Interviewer: How does a binder grip a surface that combines an exposed strand edge, hydrophobic side chains and both kinds of charge? That is the problem posed by this site on the Asp23/Gls24 family envelope stress response protein of Metamycoplasma salivarium.

The target is: MEIEKLNEILISTIKTIAGIVEIRTINDEKLIVEYVKNNKSVVNIKLGIVLLTNAYAKTIVEELHQQISYCLAKLNIKIKVLDVYIKGTR

The starting nanobody is: QVQLVESGGGLVQAGGSLRLSCAASGSIENILAMGWYRQAPGKQRELVAAITDRGSKLYADSVKGRFTISRDNAKNTVYLQMNSLKPGDTAVYYCNLEKLEGGDLQEYWGQGTQVTVSS

In silico complex, binder last:
Amino acid sequence: MEIEKLNEILISTIKTIAGIVEIRTINDEKLIVEYVKNNKSVVNIKLGIVLLTNAYAKTIVEELHQQISYCLAKLNIKIKVLDVYIKGTR
Amino acid sequence: QVQLVESGGGLVQAGGSLRLSCAASGSIENILAMGWYRQAPGKQRELVAAITDRGSKLYADSVKGRFTISRDNAKNTVYLQMNSLKPGDTAVYYCNLEKLEGGDLQEYWGQGTQVTVSS
Repeated sequence: MEIEKLNEILISTIKTIAGIVEIRTINDEKLIVEYVKNNKSVVNIKLGIVLLTNAYAKTIVEELHQQISYCLAKLNIKIKVLDVYIKGTR
Repeated sequence: QVQLVESGGGLVQAGGSLRLSCAASGSIENILAMGWYRQAPGKQRELVAAITDRGSKLYADSVKGRFTISRDNAKNTVYLQMNSLKPGDTAVYYCNLEKLEGGDLQEYWGQGTQVTVSS
């Protein structure tokens, strides 16, 4: 699958998670996802999130991991790295 | 029934590095997450970094690119590698562990280790 299309699928999935109000890429990257070198069945995911005030970040990251894993399993893709950065709350 | 032993804190000059360790022992089955919080004088305790049972990592944006959390599953130990330290990183750093006990979420805290970054 083209990585840009995979990125769109992941962004759409993450947007469904209660408590997340904004999703951002990290550093100067265009995408939140990349294939692991020499293996299109495994990805690294790095993203920033803005949370609702009083949201519990660890619970949200667990839900995020679960939803992404479920989505990727349908494509026979596993997560190697999931790194989440809390950019703020509002 | 869970013990958390922290080590690695200390005094360091700005730009320096420290590595914190937190070893868990006791009833450590069904760990959901381990991580680090910090509290500076007059401020609320804040999440610095966490690593979940599945290996997901969570960071405060203020430490992005400078701090790295990792875990040694064989030792039930998490590490916080702190690079490019700034005076604003001065705080007591607390290890935190979350687990299920009989279907209930339980949190455990270490005693804290002081990190002081001098300019």

Designer: Every structure and binding effect here is computed by prediction, not measured. Numbering is sequential, without an antibody scheme. Initially, the binder's CDR2 pairs backbone to backbone with target Leu82, Val84 and Ile86, while binder side chains meet a helix bearing Lys58, Glu62 and His65.

Interviewer: Binder Lys57 joins that pairing and touches target Asp83. Does p.Lys57Arg strengthen, weaken or preserve binding?

Designer: It strengthens it, by this prediction, and gives us the working design. Arginine keeps the pairing and adds a salt bridge to Asp83, the likely source of the gain.

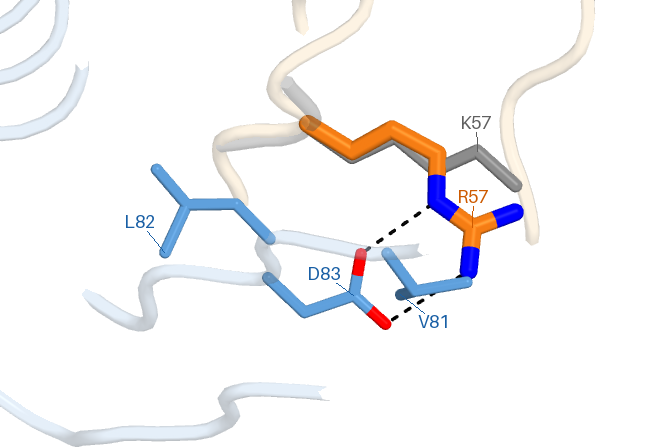
The p.Lys57Arg mutation near target Val81, Leu82 and Asp83, with the old side chain gray, the new orange and the target blue. Only one of the repeated predictions is pictured each time, with dashes for its possible hydrogen bonds; the discussion ignores those that don't recur across predictions.

Interviewer: Binder Tyr59 pairs with target Val84 and Ile86 and rests against Tyr85. How would you classify p.Tyr59Val?

Designer: Strongly detrimental to predicted affinity. No reliable binding arrangement emerges. Valine may be too short to cover Tyr85.

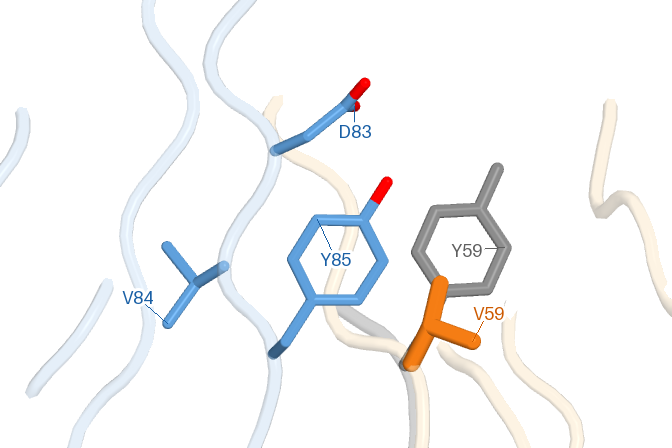
The p.Tyr59Val mutation beside target Asp83, Val84 and Tyr85.

Interviewer: Does p.Tyr59Phe, at that same position, give better affinity than the working design?

Designer: No, predicted affinity is about equal, so tyrosine stays. Phenylalanine keeps the pairing and the Tyr85 contact, suggesting that the ring matters more than the hydroxyl.

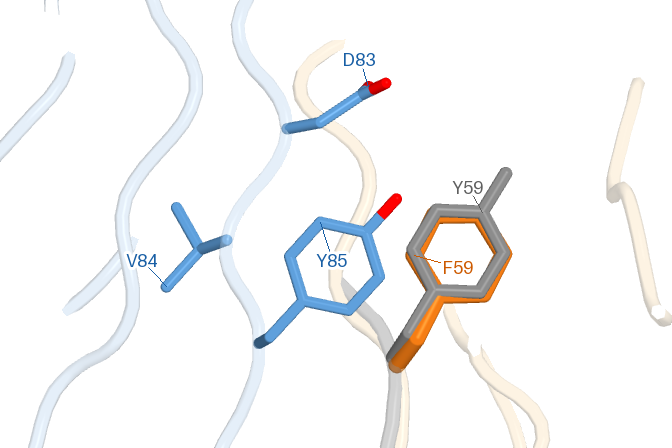
The p.Tyr59Phe mutation beside target Asp83, Val84 and Tyr85.

Interviewer: Ser56 in CDR2 hydrogen-bonds to target His65 and touches Leu82. Is binding impaired by p.Ser56Lys?

Designer: Yes, severely, in the prediction, and the binder cannot be placed with confidence. Lysine probably lacks room between the target's helix and strand.

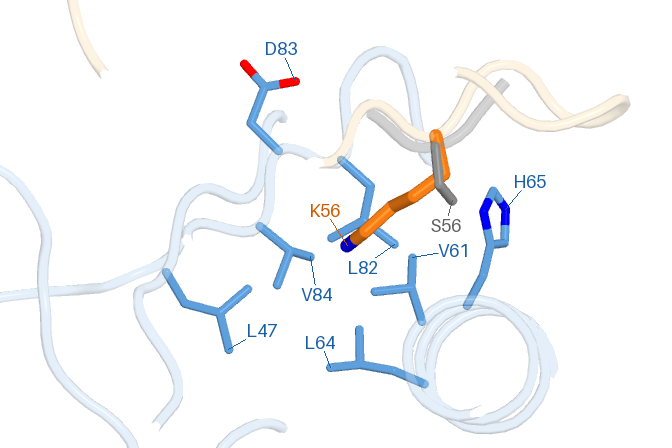
The p.Ser56Lys variant laid onto the earlier design's pose, near target Val61, His65 and Leu82.

Interviewer: Thr52 in CDR2 contacts target Glu62, and Glu107 in CDR3 grazes target Tyr56. What would you expect from p.Thr52Ile + p.Glu107Asp?

Designer: Expect weaker binding. Ile52 touches target Lys58 and Glu62, and Asp107 brushes Lys58. Binder Glu98 loses its hydrogen bond to Tyr56, which may contribute, but neither mutation can be blamed alone.

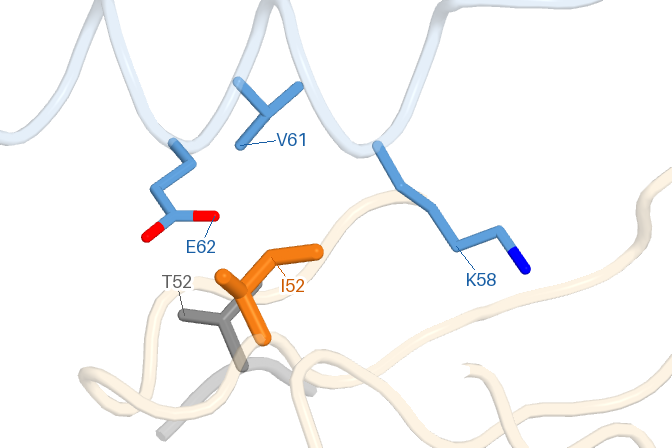
The p.Thr52Ile mutation with target Lys58, Val61 and Glu62.

Interviewer: Leu105 in CDR3 has no lasting target contact. Is the p.Leu105Lys design a poorer binder?

Designer: No, it is predicted to be better, and becomes the working design. Lysine's amine hydrogen-bonds to target Thr59, which leucine's side chain cannot do, and that may explain the gain.

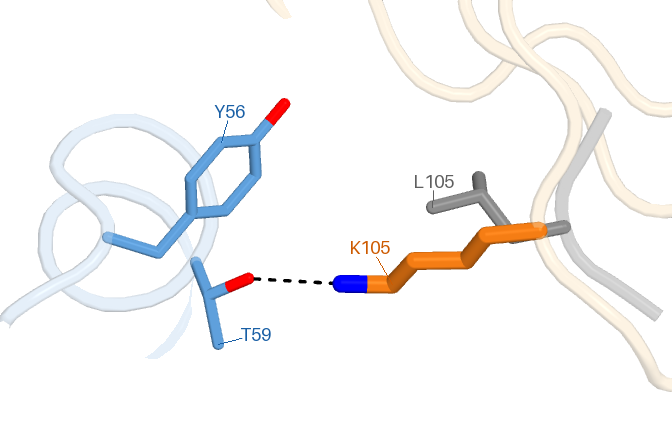
The p.Leu105Lys mutation with target Tyr56 and Thr59.

Interviewer: Met34 in CDR1 also lacks a consistent contact. What is your estimate for p.Met34Arg?

Designer: Predicted binding is preserved, and methionine stays. Arginine finds no partner either. The bond from binder Lys105 to target Thr59 disappears without evident cost, so it may not fully explain the previous gain.

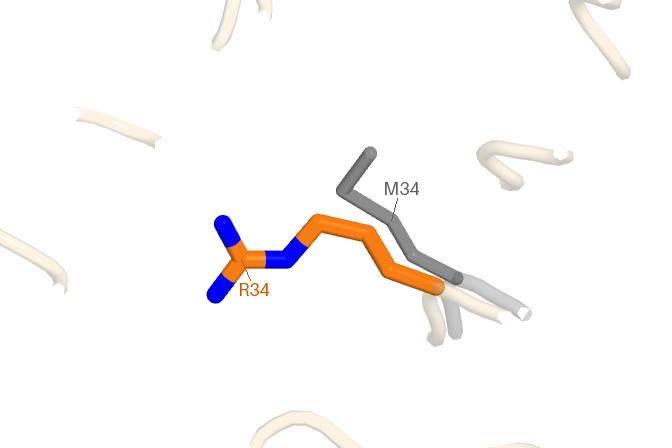
The p.Met34Arg mutation, with no target residue close enough to draw.

Interviewer: Glu98 in CDR3 hydrogen-bonds to target Tyr56 and lies against it and Lys58. Is p.Glu98Leu enhancing, neutral or detrimental?

Designer: Highly detrimental, as modelled. Leucine loses Tyr56 and only skims Lys58. A carboxylate probably suits this spot because it accepts hydrogen bonds and complements the nearby positive charge.

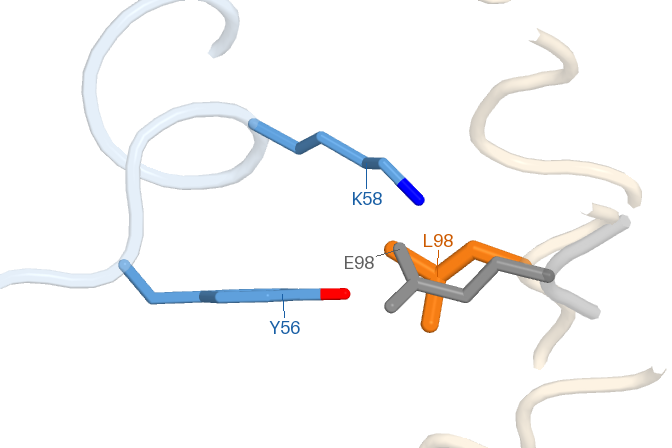
The p.Glu98Leu mutation with target Tyr56 and Lys58.

Interviewer: Asp104 in CDR3 makes no persistent contact. Does p.Asp104Glu improve affinity?

Designer: No, computed affinity is about equal, so aspartate stays. The longer acid still finds no stable partner.

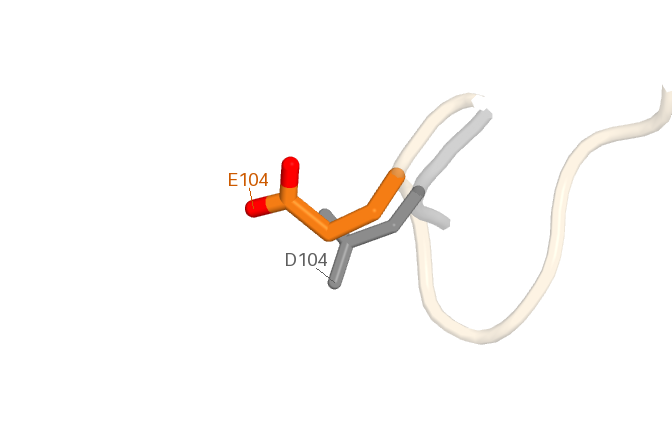
The p.Asp104Glu mutation, with no target residue within drawing range.

Interviewer: Binder Thr52 now hydrogen-bonds to target Glu62, while binder Tyr59 lies against target Tyr85. Is binding impaired by p.Thr52Ile + p.Tyr59Leu?

Designer: Yes, predicted binding falls sharply. Leu59 retains the pairing and touches Tyr85, but Ile52 meets the helix without that hydrogen bond. Binder Arg54 also loses a salt bridge to Glu62, and binder Ser56 its bond to target His65. Losing threonine's hydroxyl, tyrosine's ring or both could be responsible.

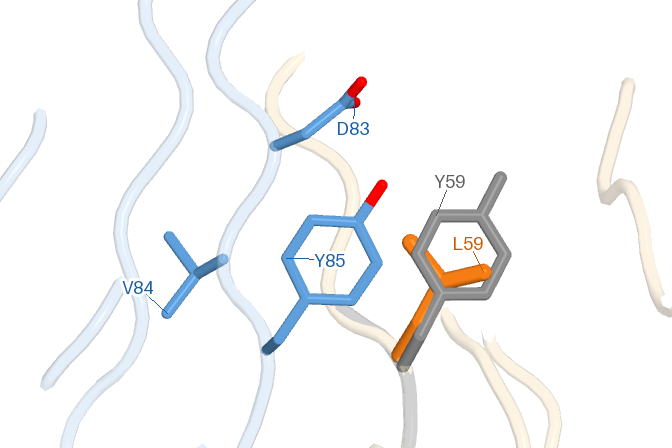
The p.Tyr59Leu mutation beside target Asp83, Val84 and Tyr85.

Interviewer: Ala33 in CDR1 only just reaches target Lys58. What would you expect from p.Ala33Asn?

Designer: Expect stronger binding, and this is carried forward. Asparagine settles against Lys58 and hydrogen-bonds to it, probably helping by giving the charged amine another oxygen partner.

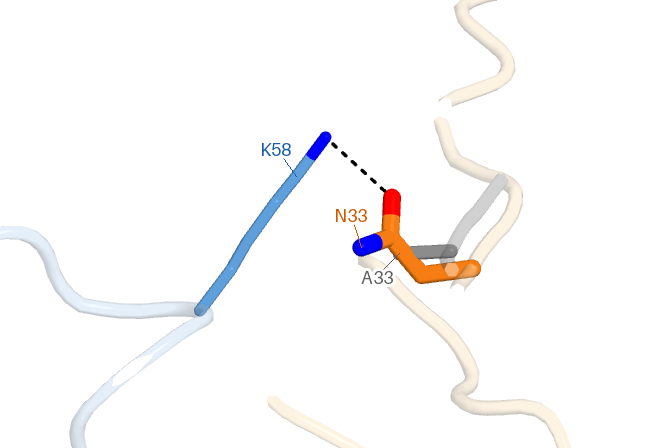
The p.Ala33Asn mutation with target Lys58.

Interviewer: Back to binder Ser56, between target His65 and Leu82. Is the p.Ser56Gly design a poorer binder?

Designer: No, it is predicted to be equivalent, and the working design is unchanged. Glycine bonds to His65 through its backbone, so serine's side chain seems dispensable.

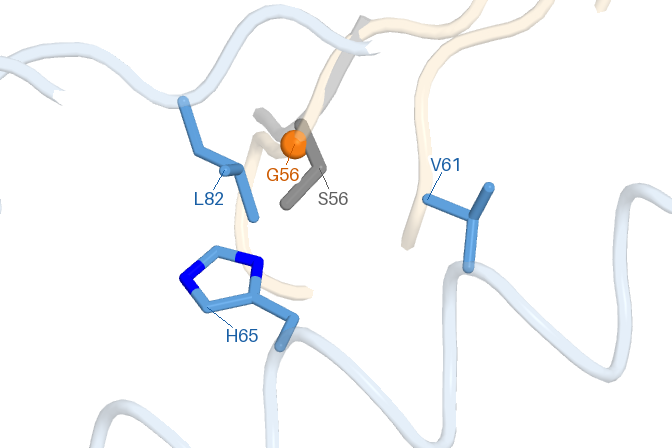
The p.Ser56Gly mutation with target Val61, His65 and Leu82.

Interviewer: Arg54 in CDR2 also leans on target His65. Does p.Arg54Ser + p.Ser56Gly strengthen, weaken or preserve binding?

Designer: It strengthens predicted binding, and both mutations are kept. Ser54 hydrogen-bonds to target Glu62 through its side chain, and to Glu62 and His65 through its backbone, while Gly56 makes only glancing contacts. Since glycine alone is neutral, Ser54 probably drives the gain, though it may need glycine's flexibility.

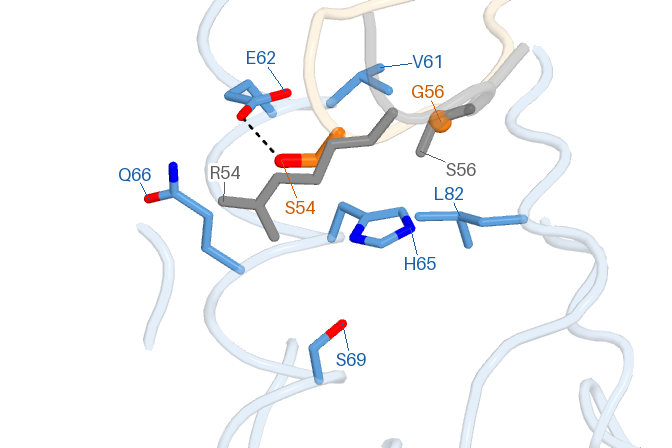
The p.Arg54Ser + p.Ser56Gly mutations near target Val61, Glu62, His65 and Leu82.

Interviewer: Between them, binder Gly55 grazes target His65. How would you classify p.Gly55Ser?

Designer: Detrimental to computed affinity. Serine grazes His65 too, so the contacts don't explain it. The loop may need a backbone shape that glycine adopts more easily.

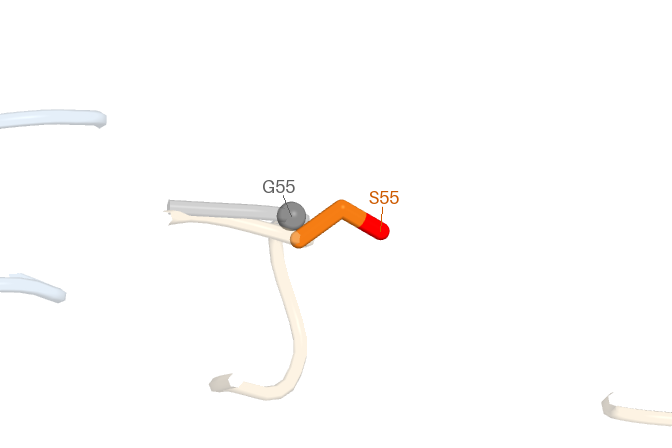
The p.Gly55Ser mutation, with no target residue near enough to draw.

Interviewer: Binder Arg57 pairs with the target strand and forms a salt bridge to its Asp83. Does p.Arg57Tyr give better affinity?

Designer: No, predicted affinity is far poorer. The backbone pairing survives, but the salt bridge goes. With lysine also inferior here, Asp83 seems to favor arginine's broad, charged tip.

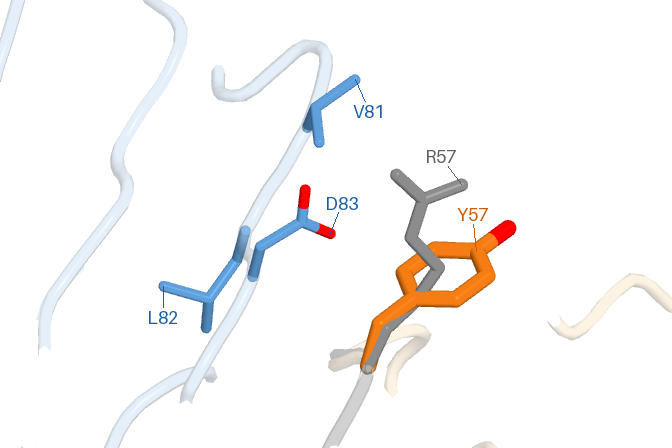
The p.Arg57Tyr mutation near target Val81, Leu82 and Asp83.

Interviewer: Asp53 in CDR2 sits near target Glu62, another negative charge. Is binding impaired by p.Asp53Arg?

Designer: No, modelled binding is preserved, and aspartate stays. Arginine removes the like-charge pairing but hardly reaches Glu62, suggesting that any repulsion costs little.

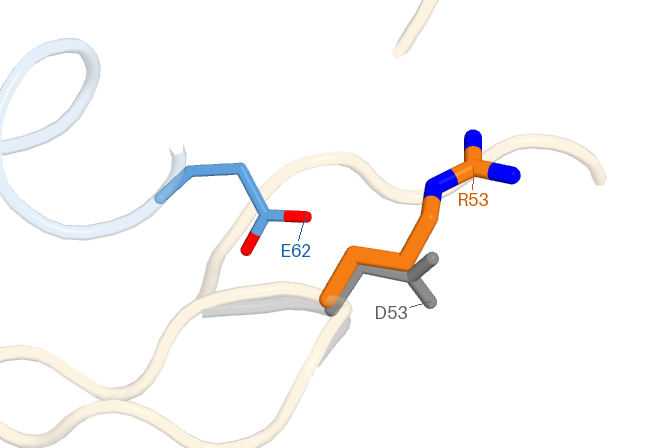
The p.Asp53Arg mutation with target Glu62.

Interviewer: Which design comes out best overall?

Designer: The one carrying p.Ala33Asn + p.Arg54Ser + p.Ser56Gly + p.Lys57Arg + p.Leu105Lys. It is predicted to bind far better than the starting nanobody, with a confidently modelled interface.

Its sequence is: QVQLVESGGGLVQAGGSLRLSCAASGSIENILNMGWYRQAPGKQRELVAAITDSGGRLYADSVKGRFTISRDNAKNTVYLQMNSLKPGDTAVYYCNLEKLEGGDKQEYWGQGTQVTVSS

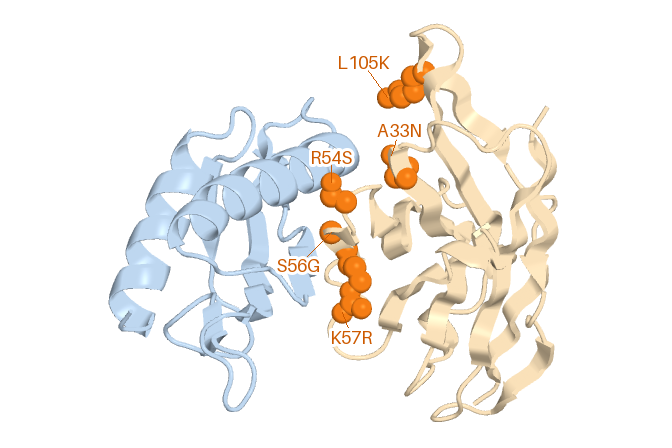
The whole final complex, with the target pale blue, the binder pale orange and side chains that differ from the start as orange spheres.

Interviewer: So what does this target want from a binder?

Designer: Along the strand, the predictions favor backbone pairing through binder positions 57 and 59, with arginine at 57 for target Asp83 and an aromatic ring at 59 for target Tyr85. Between them, binder Leu58 contacts a hydrophobic patch spanning helix and strand, and binder Asp61 forms a salt bridge with target Lys87, though neither is tested by mutation.

Along the helix, they favor oxygen-bearing partners. Binder Asn33, Tyr37 and Asn96 surround target Lys58, binder Thr52 and Ser54 bond to target Glu62, and binder Glu98 holds the target's nearby Tyr56. They also favor glycine at binder position 55, a small residue at 56 and, for less certain reasons, lysine at 105.

They disfavor a long side chain at 56, losing the charge at 57 or the ring at 59, and a hydrophobic replacement at 98. Designs with isoleucine at 52 also fare poorly, although that mutation never appears alone.